# A nanobody against a Rhodococcus DUF3224 protein

Our target is a DUF3224 domain-containing protein from Rhodococcus. The site is a largely hydrophobic stretch of strands, bordered by loops that carry several polar and acidic side chains.

Target sequence: MSTRHAASTFDVSDFSPRDGSPSVATGVTPGDIEMVKNFSGDIEGRSVTRFVGGLTEDQSAGAYAAWESFEGSIDGVAGSFAFLHMQVLSDSTVEAMALHIVPSSGTGGLAGLAGAGGIRVDEDGTHRLWPDYLLPD

We start from this 119-residue nanobody: QVQLQESGGGLVQAGGSLRLSCAASGYIKSIVAMGWYRQAPGKEREFVAAIAKGGILEYADSVKGRFTISRDNAKNTVYLQMNSLKPEDTAVYYCAALYEKGLFFLDYWGQGTQVTVSS

Predicted structure:
Amino acid sequence: MSTRHAASTFDVSDFSPRDGSPSVATGVTPGDIEMVKNFSGDIEGRSVTRFVGGLTEDQSAGAYAAWESFEGSIDGVAGSFAFLHMQVLSDSTVEAMALHIVPSSGTGGLAGLAGAGGIRVDEDGTHRLWPDYLLPD
Amino acid sequence: QVQLQESGGGLVQAGGSLRLSCAASGYIKSIVAMGWYRQAPGKEREFVAAIAKGGILEYADSVKGRFTISRDNAKNTVYLQMNSLKPEDTAVYYCAALYEKGLFFLDYWGQGTQVTVSS
């Protein structure tokens, strides 16, 4: 089997900020937000996002991590899977980013799904997400 | 920064109506959604209604058909029209805004306005 590339865009609907600041205060207070993302393109469906992240008051530095629980299809193959992504922002520049499919999270036709990928926001505001994935035959 | 100010709460008889307002100020261009949450004493804060950029609306099942969320872009204000109020709607109502910078999301909250529905 070989690595496949899926290209998608998404938009955010619904959001649910969750109660609670961490009991330890730091220089950056994280938000804890549940939201829904709706995917189009080679990935079609929706995810429920658990987002934890924060920025400095001037928004020049911070980080987030997000767990995505997705239901839908990749390249027409139906199922569900989870993936994680994160960014670290320093001096208004992305210093680190990652996106990884959670091993063993695939269901249905996506059983055995694995891989990594990327996520970005274009200058025009378009949210893009692309896994480079492997799927057992 | 984004600041949110709620108004319009009060005491009302069951079956009555109230209209809540939430005025946003500050860096409002990056707000992608605004909404209403409520918290009754001893309960967790719960979602009521939201309006996203582009006009997409979402309601909690418990308020569908009774509450209507709307937005006045010229005033940067979101409204919650609450009709057919029930004692179970008694809560502090909070306005919230979802702010987006790149892939980061920040939530901003108002101070809350009390709604009390008497039987």

Every structure here is predicted, and every change in binding is a model's judgment of that structure, with nothing measured. Numbering runs sequentially along each chain, without an antibody scheme. Mutations are always in the binder, and each mutant is built on and compared with the best design so far, the reference.

## CDR3 and the neighbouring loops

We begin with Lys101Arg and Leu106Met in CDR3, which leave the predicted chance of binding about the same. Arginine, like lysine, lies against target Gln59 and hydrogen-bonds to its backbone. Methionine meets target Leu55, which leucine only grazed, while binder Phe104 loses target Gly62. Both swaps conserve the chemistry, and neither is kept.

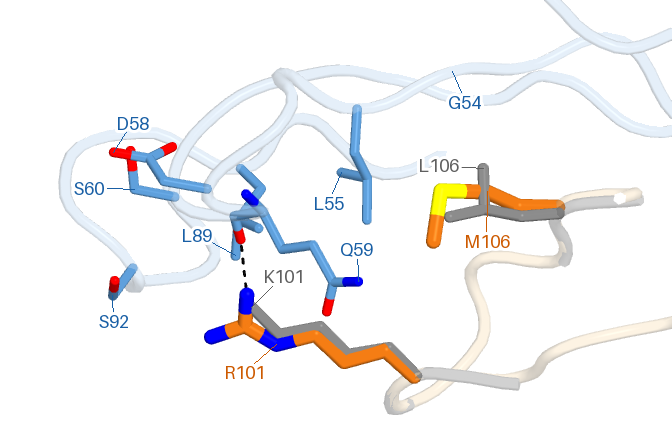
Lys101Arg and Leu106Met near target Leu55 and Gln59, with old side chains gray, new ones orange and target residues blue. In every panel, a dashed line is a polar contact in that particular model; the discussion ignores those that don't recur across predictions.

Glu58Asp, in CDR2, also makes little difference to the model. The glutamate sits against a like charge, target Asp14, and the shorter aspartate has no lasting contact. Removing an apparent repulsion brings no evident gain, so the reference stays.

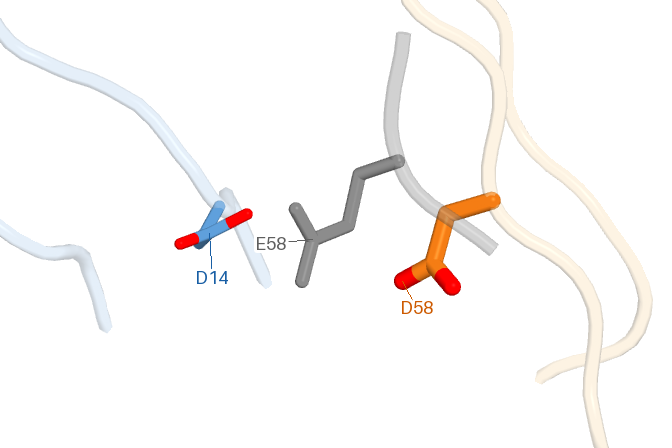
Glu58Asp beside target Asp14.

Phe104Glu makes binding less likely, by the model. This CDR3 ring lies among target Leu55, Gly62, Ala63, Tyr64, Gln87 and Leu89. The mutant cannot be placed reliably, but we can infer that a charge suits this mostly nonpolar patch poorly.

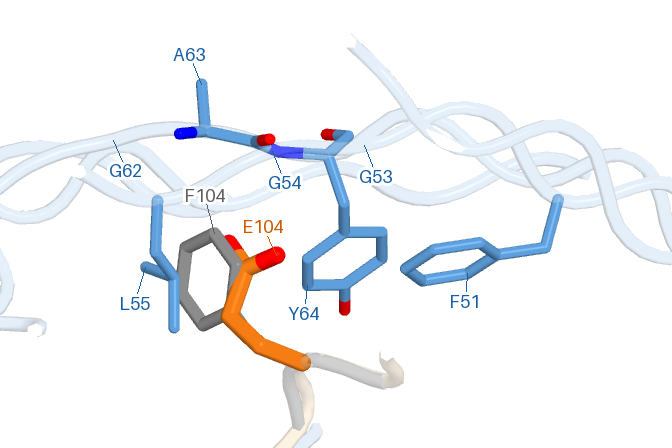
Phe104Glu among target Leu55, Ala63 and Tyr64.

With Ala33Asp in CDR1, the model finds the nanobody more likely to bind, and this becomes the reference. Both side chains touch target Phe15, and elsewhere binder Glu58 no longer rests against target Asp14. These contacts do not explain the gain.

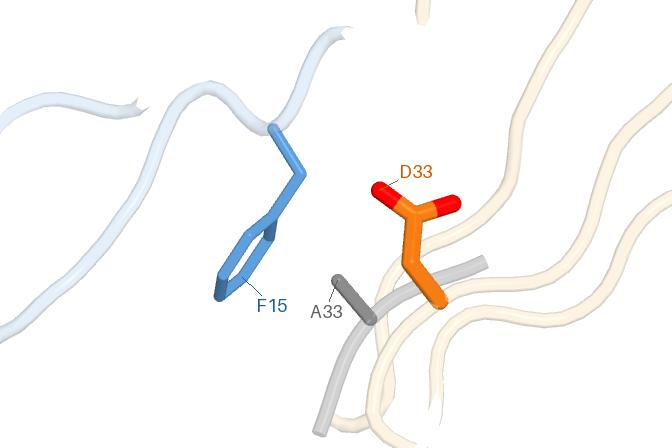
Ala33Asp next to target Phe15.

Next is Lys101Pro, which is predicted to be far less likely to bind. Lysine hydrogen-bonds to the backbone of target Gln59, whereas the mutant has no dependable modelled arrangement. Proline cannot donate that bond and restricts the backbone, so it may distort CDR3 in a way arginine does not.

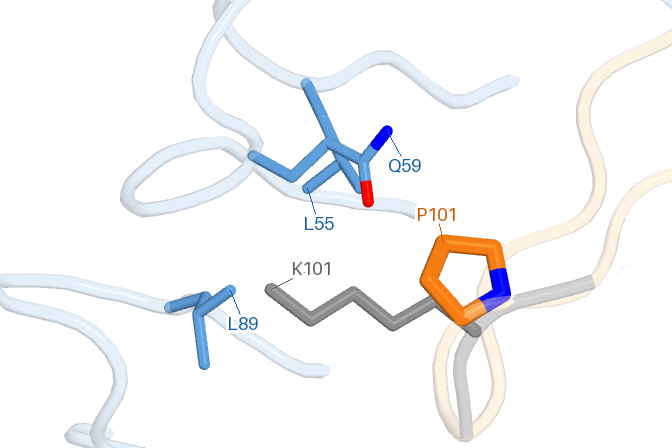
Lys101Pro with target Leu55, Gln59 and Leu89.

Pairing Val32Tyr with Glu100Tyr sharply lowers the modelled likelihood of binding. In the reference, valine touches target Phe15 and glutamate hydrogen-bonds to target His127. The larger rings may crowd this area, but their placement is uncertain and we cannot separate their effects.

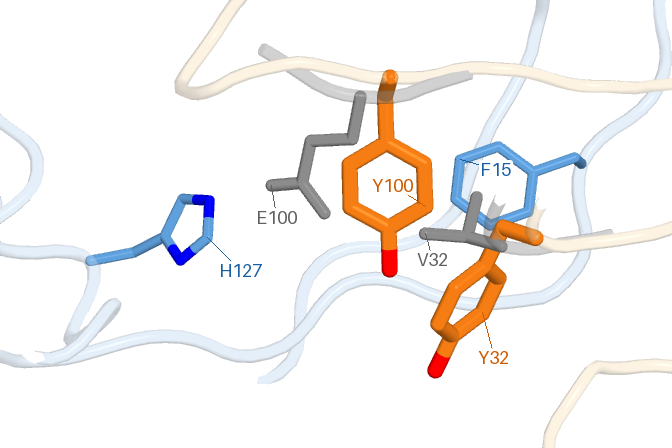
Val32Tyr and Glu100Tyr near target Phe15 and His127.

Lys101Pro returns alongside Phe105Tyr, and the model rates binding far less likely. Proline touches target Leu55 and gives up the bond to Gln59. Tyrosine keeps target Phe15, Met35 and Phe51 but loses Val12, and binder Leu98 leaves target Ile33. Since proline alone is so costly, we learn little about the tyrosine.

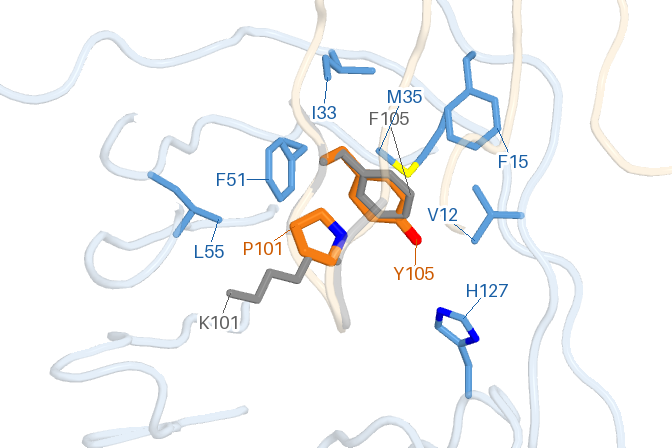
Lys101Pro and Phe105Tyr with target Phe15, Met35, Phe51 and Leu55.

## Around target Phe15 and Gln59

Now take Asp33Glu with Asp107Phe. This mutant is far more likely to bind, by the model, and both mutations enter the reference. Binder Asp107 touched only target Pro17, while phenylalanine spans target Phe15, Pro17 and Ile33, a nonpolar surface that should suit a ring better than a carboxylate. Binder Glu33 only skims target Phe15, which the aspartate lay against.

The wider interface shifts too. Binder Tyr27 settles against target Glu57 and Asp58, and its backbone hydrogen-bonds to target Gln59, while binder Val32, Arg45 and Leu98 give up some packing. The new ring is a plausible source of the gain, though this pair alone cannot establish that.

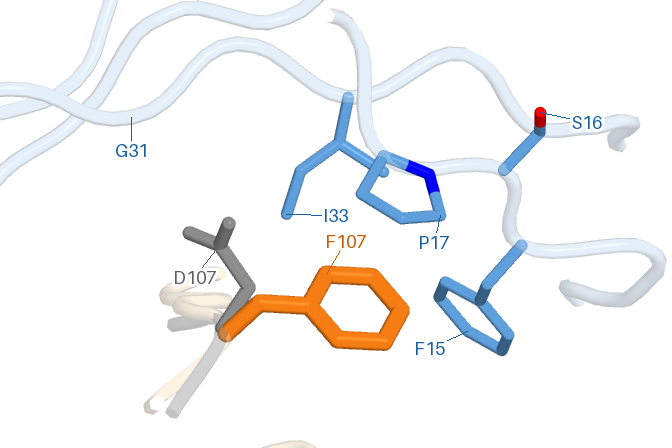
Asp107Phe against target Phe15, Pro17 and Ile33.

Glu100Tyr, on its own, leaves the design less likely to bind in the prediction. Glutamate now only brushes target Phe15 and His127. Tyrosine contacts both, reaches target Val12 and hydrogen-bonds to the histidine, as does the backbone of binder Gly102. The interface looks richer, so the contacts do not account for the loss.

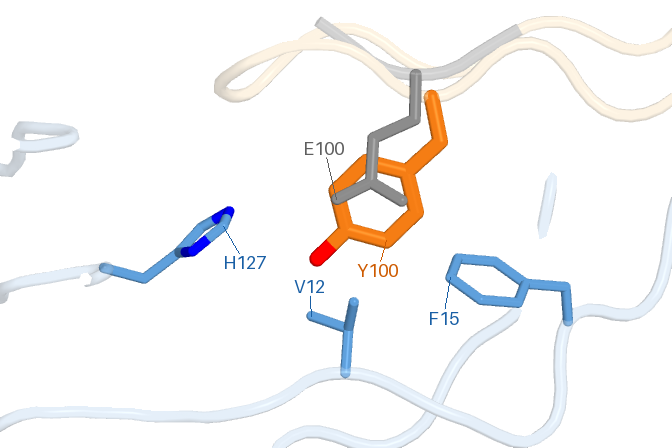
Glu100Tyr with target Val12, Phe15 and His127.

For Ile28Thr with Tyr99Ser, the computed chance of binding falls. Neither residue at binder position 28 holds a contact. Tyr99 rests on target Leu55 and Gln59, whereas serine hardly reaches the glutamine. Binder Tyr27 also loses target Glu57 and its bond to Gln59. New hydrogen bonds from binder Glu100 and Lys101 apparently fail to compensate.

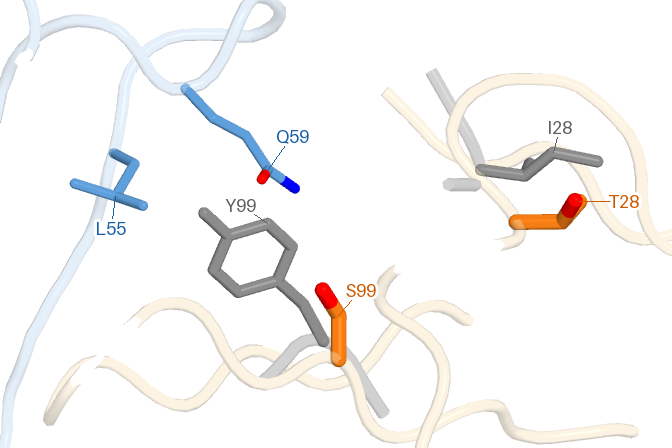
Ile28Thr and Tyr99Ser, with target Leu55 and Gln59.

## CDR3 across the target's strands

Phe105Met together with Tyr108Ile is much less likely to bind, according to the model. Methionine keeps the ring's partners, target Phe15, Met35 and Phe51. Isoleucine loses the tyrosine's hydrogen bond to target Gln59, and binder Tyr27 comes away from the same loop. That suggests trouble at the polar edge, although either mutation could contribute.

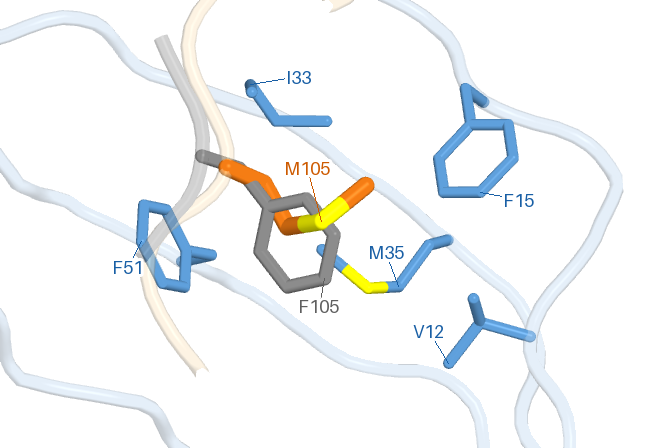
Phe105Met among target Phe15, Met35 and Phe51.

Combine Leu103Ile with Phe107Gly, and predicted binding becomes far less likely. Isoleucine retains target Tyr64, Gln87, Ile119 and Val121 but loses Phe10 and Arg120. Glycine, having no side chain, loses target Phe15 and scarcely meets Pro17 and Ile33. Reduced nonpolar coverage probably outweighs the hydrogen bonds gained by binder Tyr37 and Tyr99.

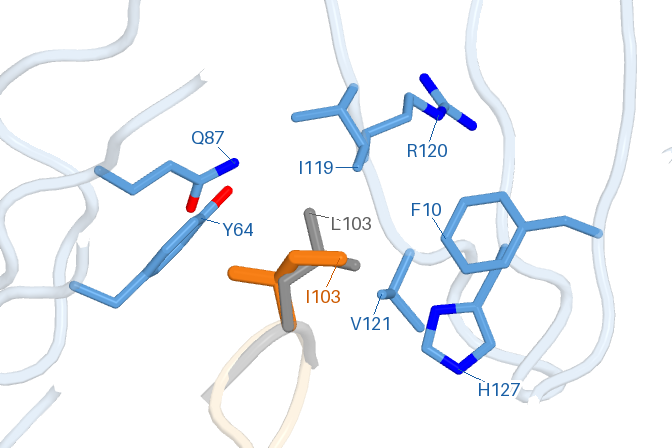
Leu103Ile surrounded by target Phe10, Tyr64, Ile119 and Val121.

The model judges Phe105Tyr with Phe107Trp far less likely to bind. Both rings keep their target partners: Phe15, Met35 and Phe51 for the first, and Phe15, Pro17 and Ile33 for the second. Binder Tyr27, however, loses target Glu57 and its bond to Gln59. Perhaps the extra bulk or polarity changes how the nanobody sits.

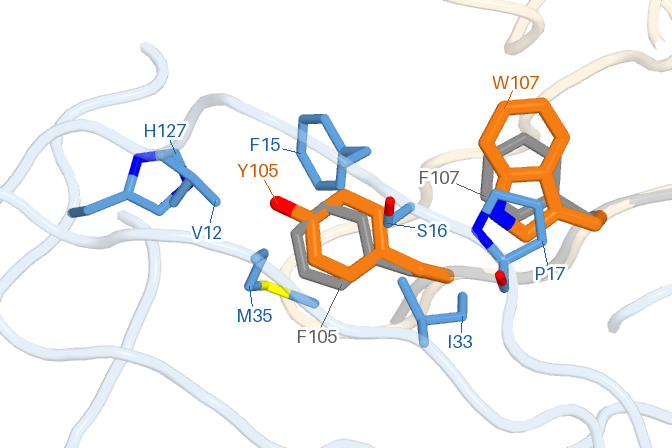
Phe105Tyr and Phe107Trp near target Phe15, Pro17, Ile33 and Met35.

Phe105Glu lowers the modelled likelihood of binding. Glutamate still reaches target Phe15, Met35 and Phe51, but placing a charge among those hydrophobic groups presumably costs it favorable contact with water. Binder Leu103 also loses target Phe10 and Arg120.

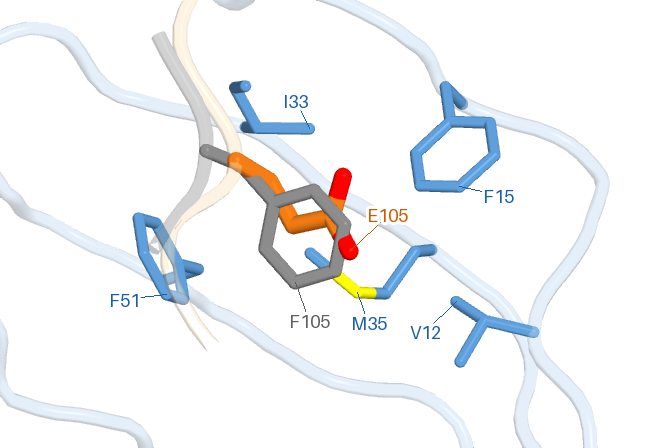
Phe105Glu with target Phe15, Met35 and Phe51.

With Phe107Val, binding is far less likely, by the model. Valine holds target Pro17 and Ile33 but misses Phe15, and binder Gln1 and Tyr27 lose contacts around target Glu57. This mutant isolates position 107: being hydrophobic is not enough, and the reach of the ring seems to matter.

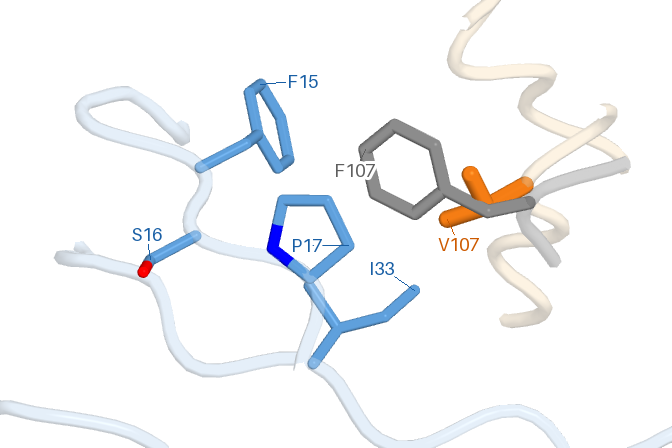
Phe107Val beside target Phe15, Pro17 and Ile33.

## The target's edge from Leu55 to Gln59

Tyr27Lys, in CDR1, is predicted to be about as likely to bind as the reference, and is not kept. Lysine preserves the backbone bond to target Gln59, trades contact with target Glu57 for Gln59, and hydrogen-bonds to the backbone of target Asp58. A contact made through the binder's main chain may explain this tolerance.

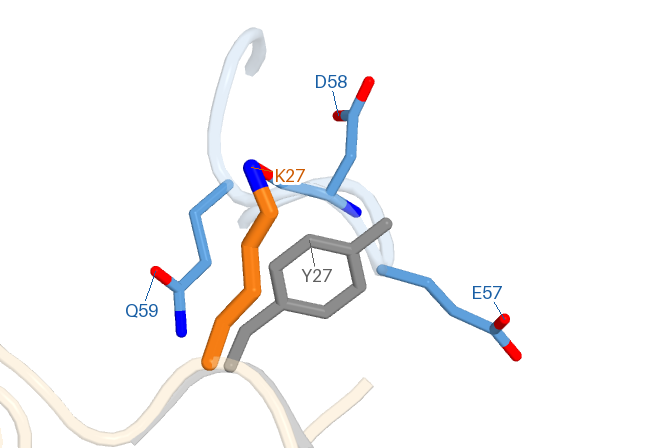
Tyr27Lys along target Glu57, Asp58 and Gln59.

Tyr27Ile with Phe104Leu comes out roughly level in the model, so the reference stands. Isoleucine also keeps the backbone bond to target Gln59. Leucine retains target Leu55 and Leu89 and adds Gly53, while losing Ala63, Tyr64 and Gln87. Set beside the earlier glutamate, this suggests that binder position 104 needs nonpolar character more than a ring.

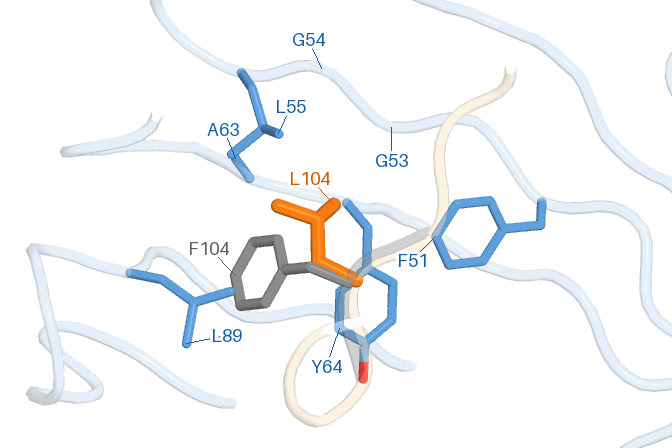
Phe104Leu among target Gly53, Leu55, Tyr64 and Leu89.

Tyr99Pro makes the nanobody much less likely to bind, as modelled. The tyrosine's contacts with target Leu55 and Gln59 disappear, and binder Tyr27 lets go of the adjoining loop, although binder Glu100 and Lys101 gain hydrogen bonds. As with serine, losing the ring probably hurts, and proline may also bend CDR3.

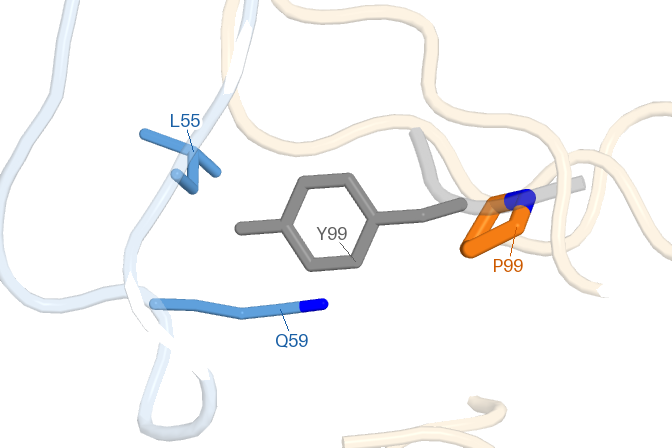
Tyr99Pro near target Leu55 and Gln59.

## The whole interface

The best design is the mutant that introduced Asp33Glu and Asp107Phe. It differs from the start by Ala33Glu and Asp107Phe, and the model finds it far more likely to bind, with a confidently predicted interface.

Final sequence: QVQLQESGGGLVQAGGSLRLSCAASGYIKSIVEMGWYRQAPGKEREFVAAIAKGGILEYADSVKGRFTISRDNAKNTVYLQMNSLKPEDTAVYYCAALYEKGLFFLFYWGQGTQVTVSS

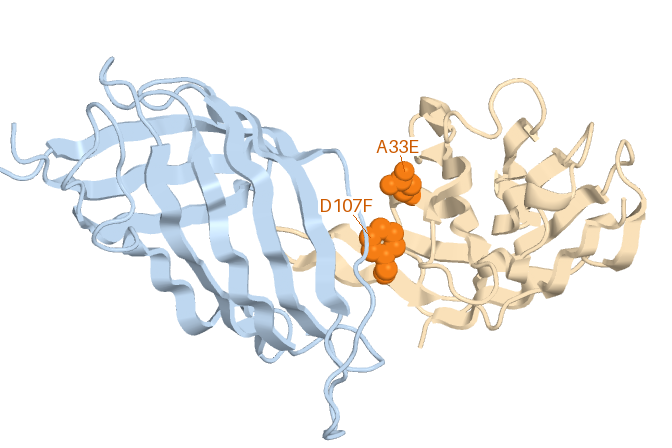
The final complex, with the target pale blue, the binder pale orange and side chains that differ from the start as orange spheres.

So what does this target want? The predictions favor a hydrophobic CDR3. Binder Leu103 reaches target Tyr64, Ile119 and Val121, and binder Phe105 meets target Phe15, Met35 and Phe51. Between them, position 104 takes phenylalanine or, apparently, leucine. At binder position 107, the favored residue is phenylalanine, covering target Phe15, Pro17 and Ile33.

At the edges, the predictions favor keeping binder Tyr99 and Tyr108 beside target Gln59, along with the backbone bond from binder position 27, whose side chain can vary. In the framework, Tyr37 and Trp109 rest on target Pro17, and binder Arg45 forms a salt bridge with target Asp19, though no mutant tests these.

They argue against acidic residues at binder positions 104 and 105, proline at 99 or 101, tyrosine at 100, a small side chain at 107, and enlarging the rings at 105 and 107 together. Extra hydrogen bonds alone do not make a design more likely to bind in this model, which appears to favor nonpolar side chains that fit.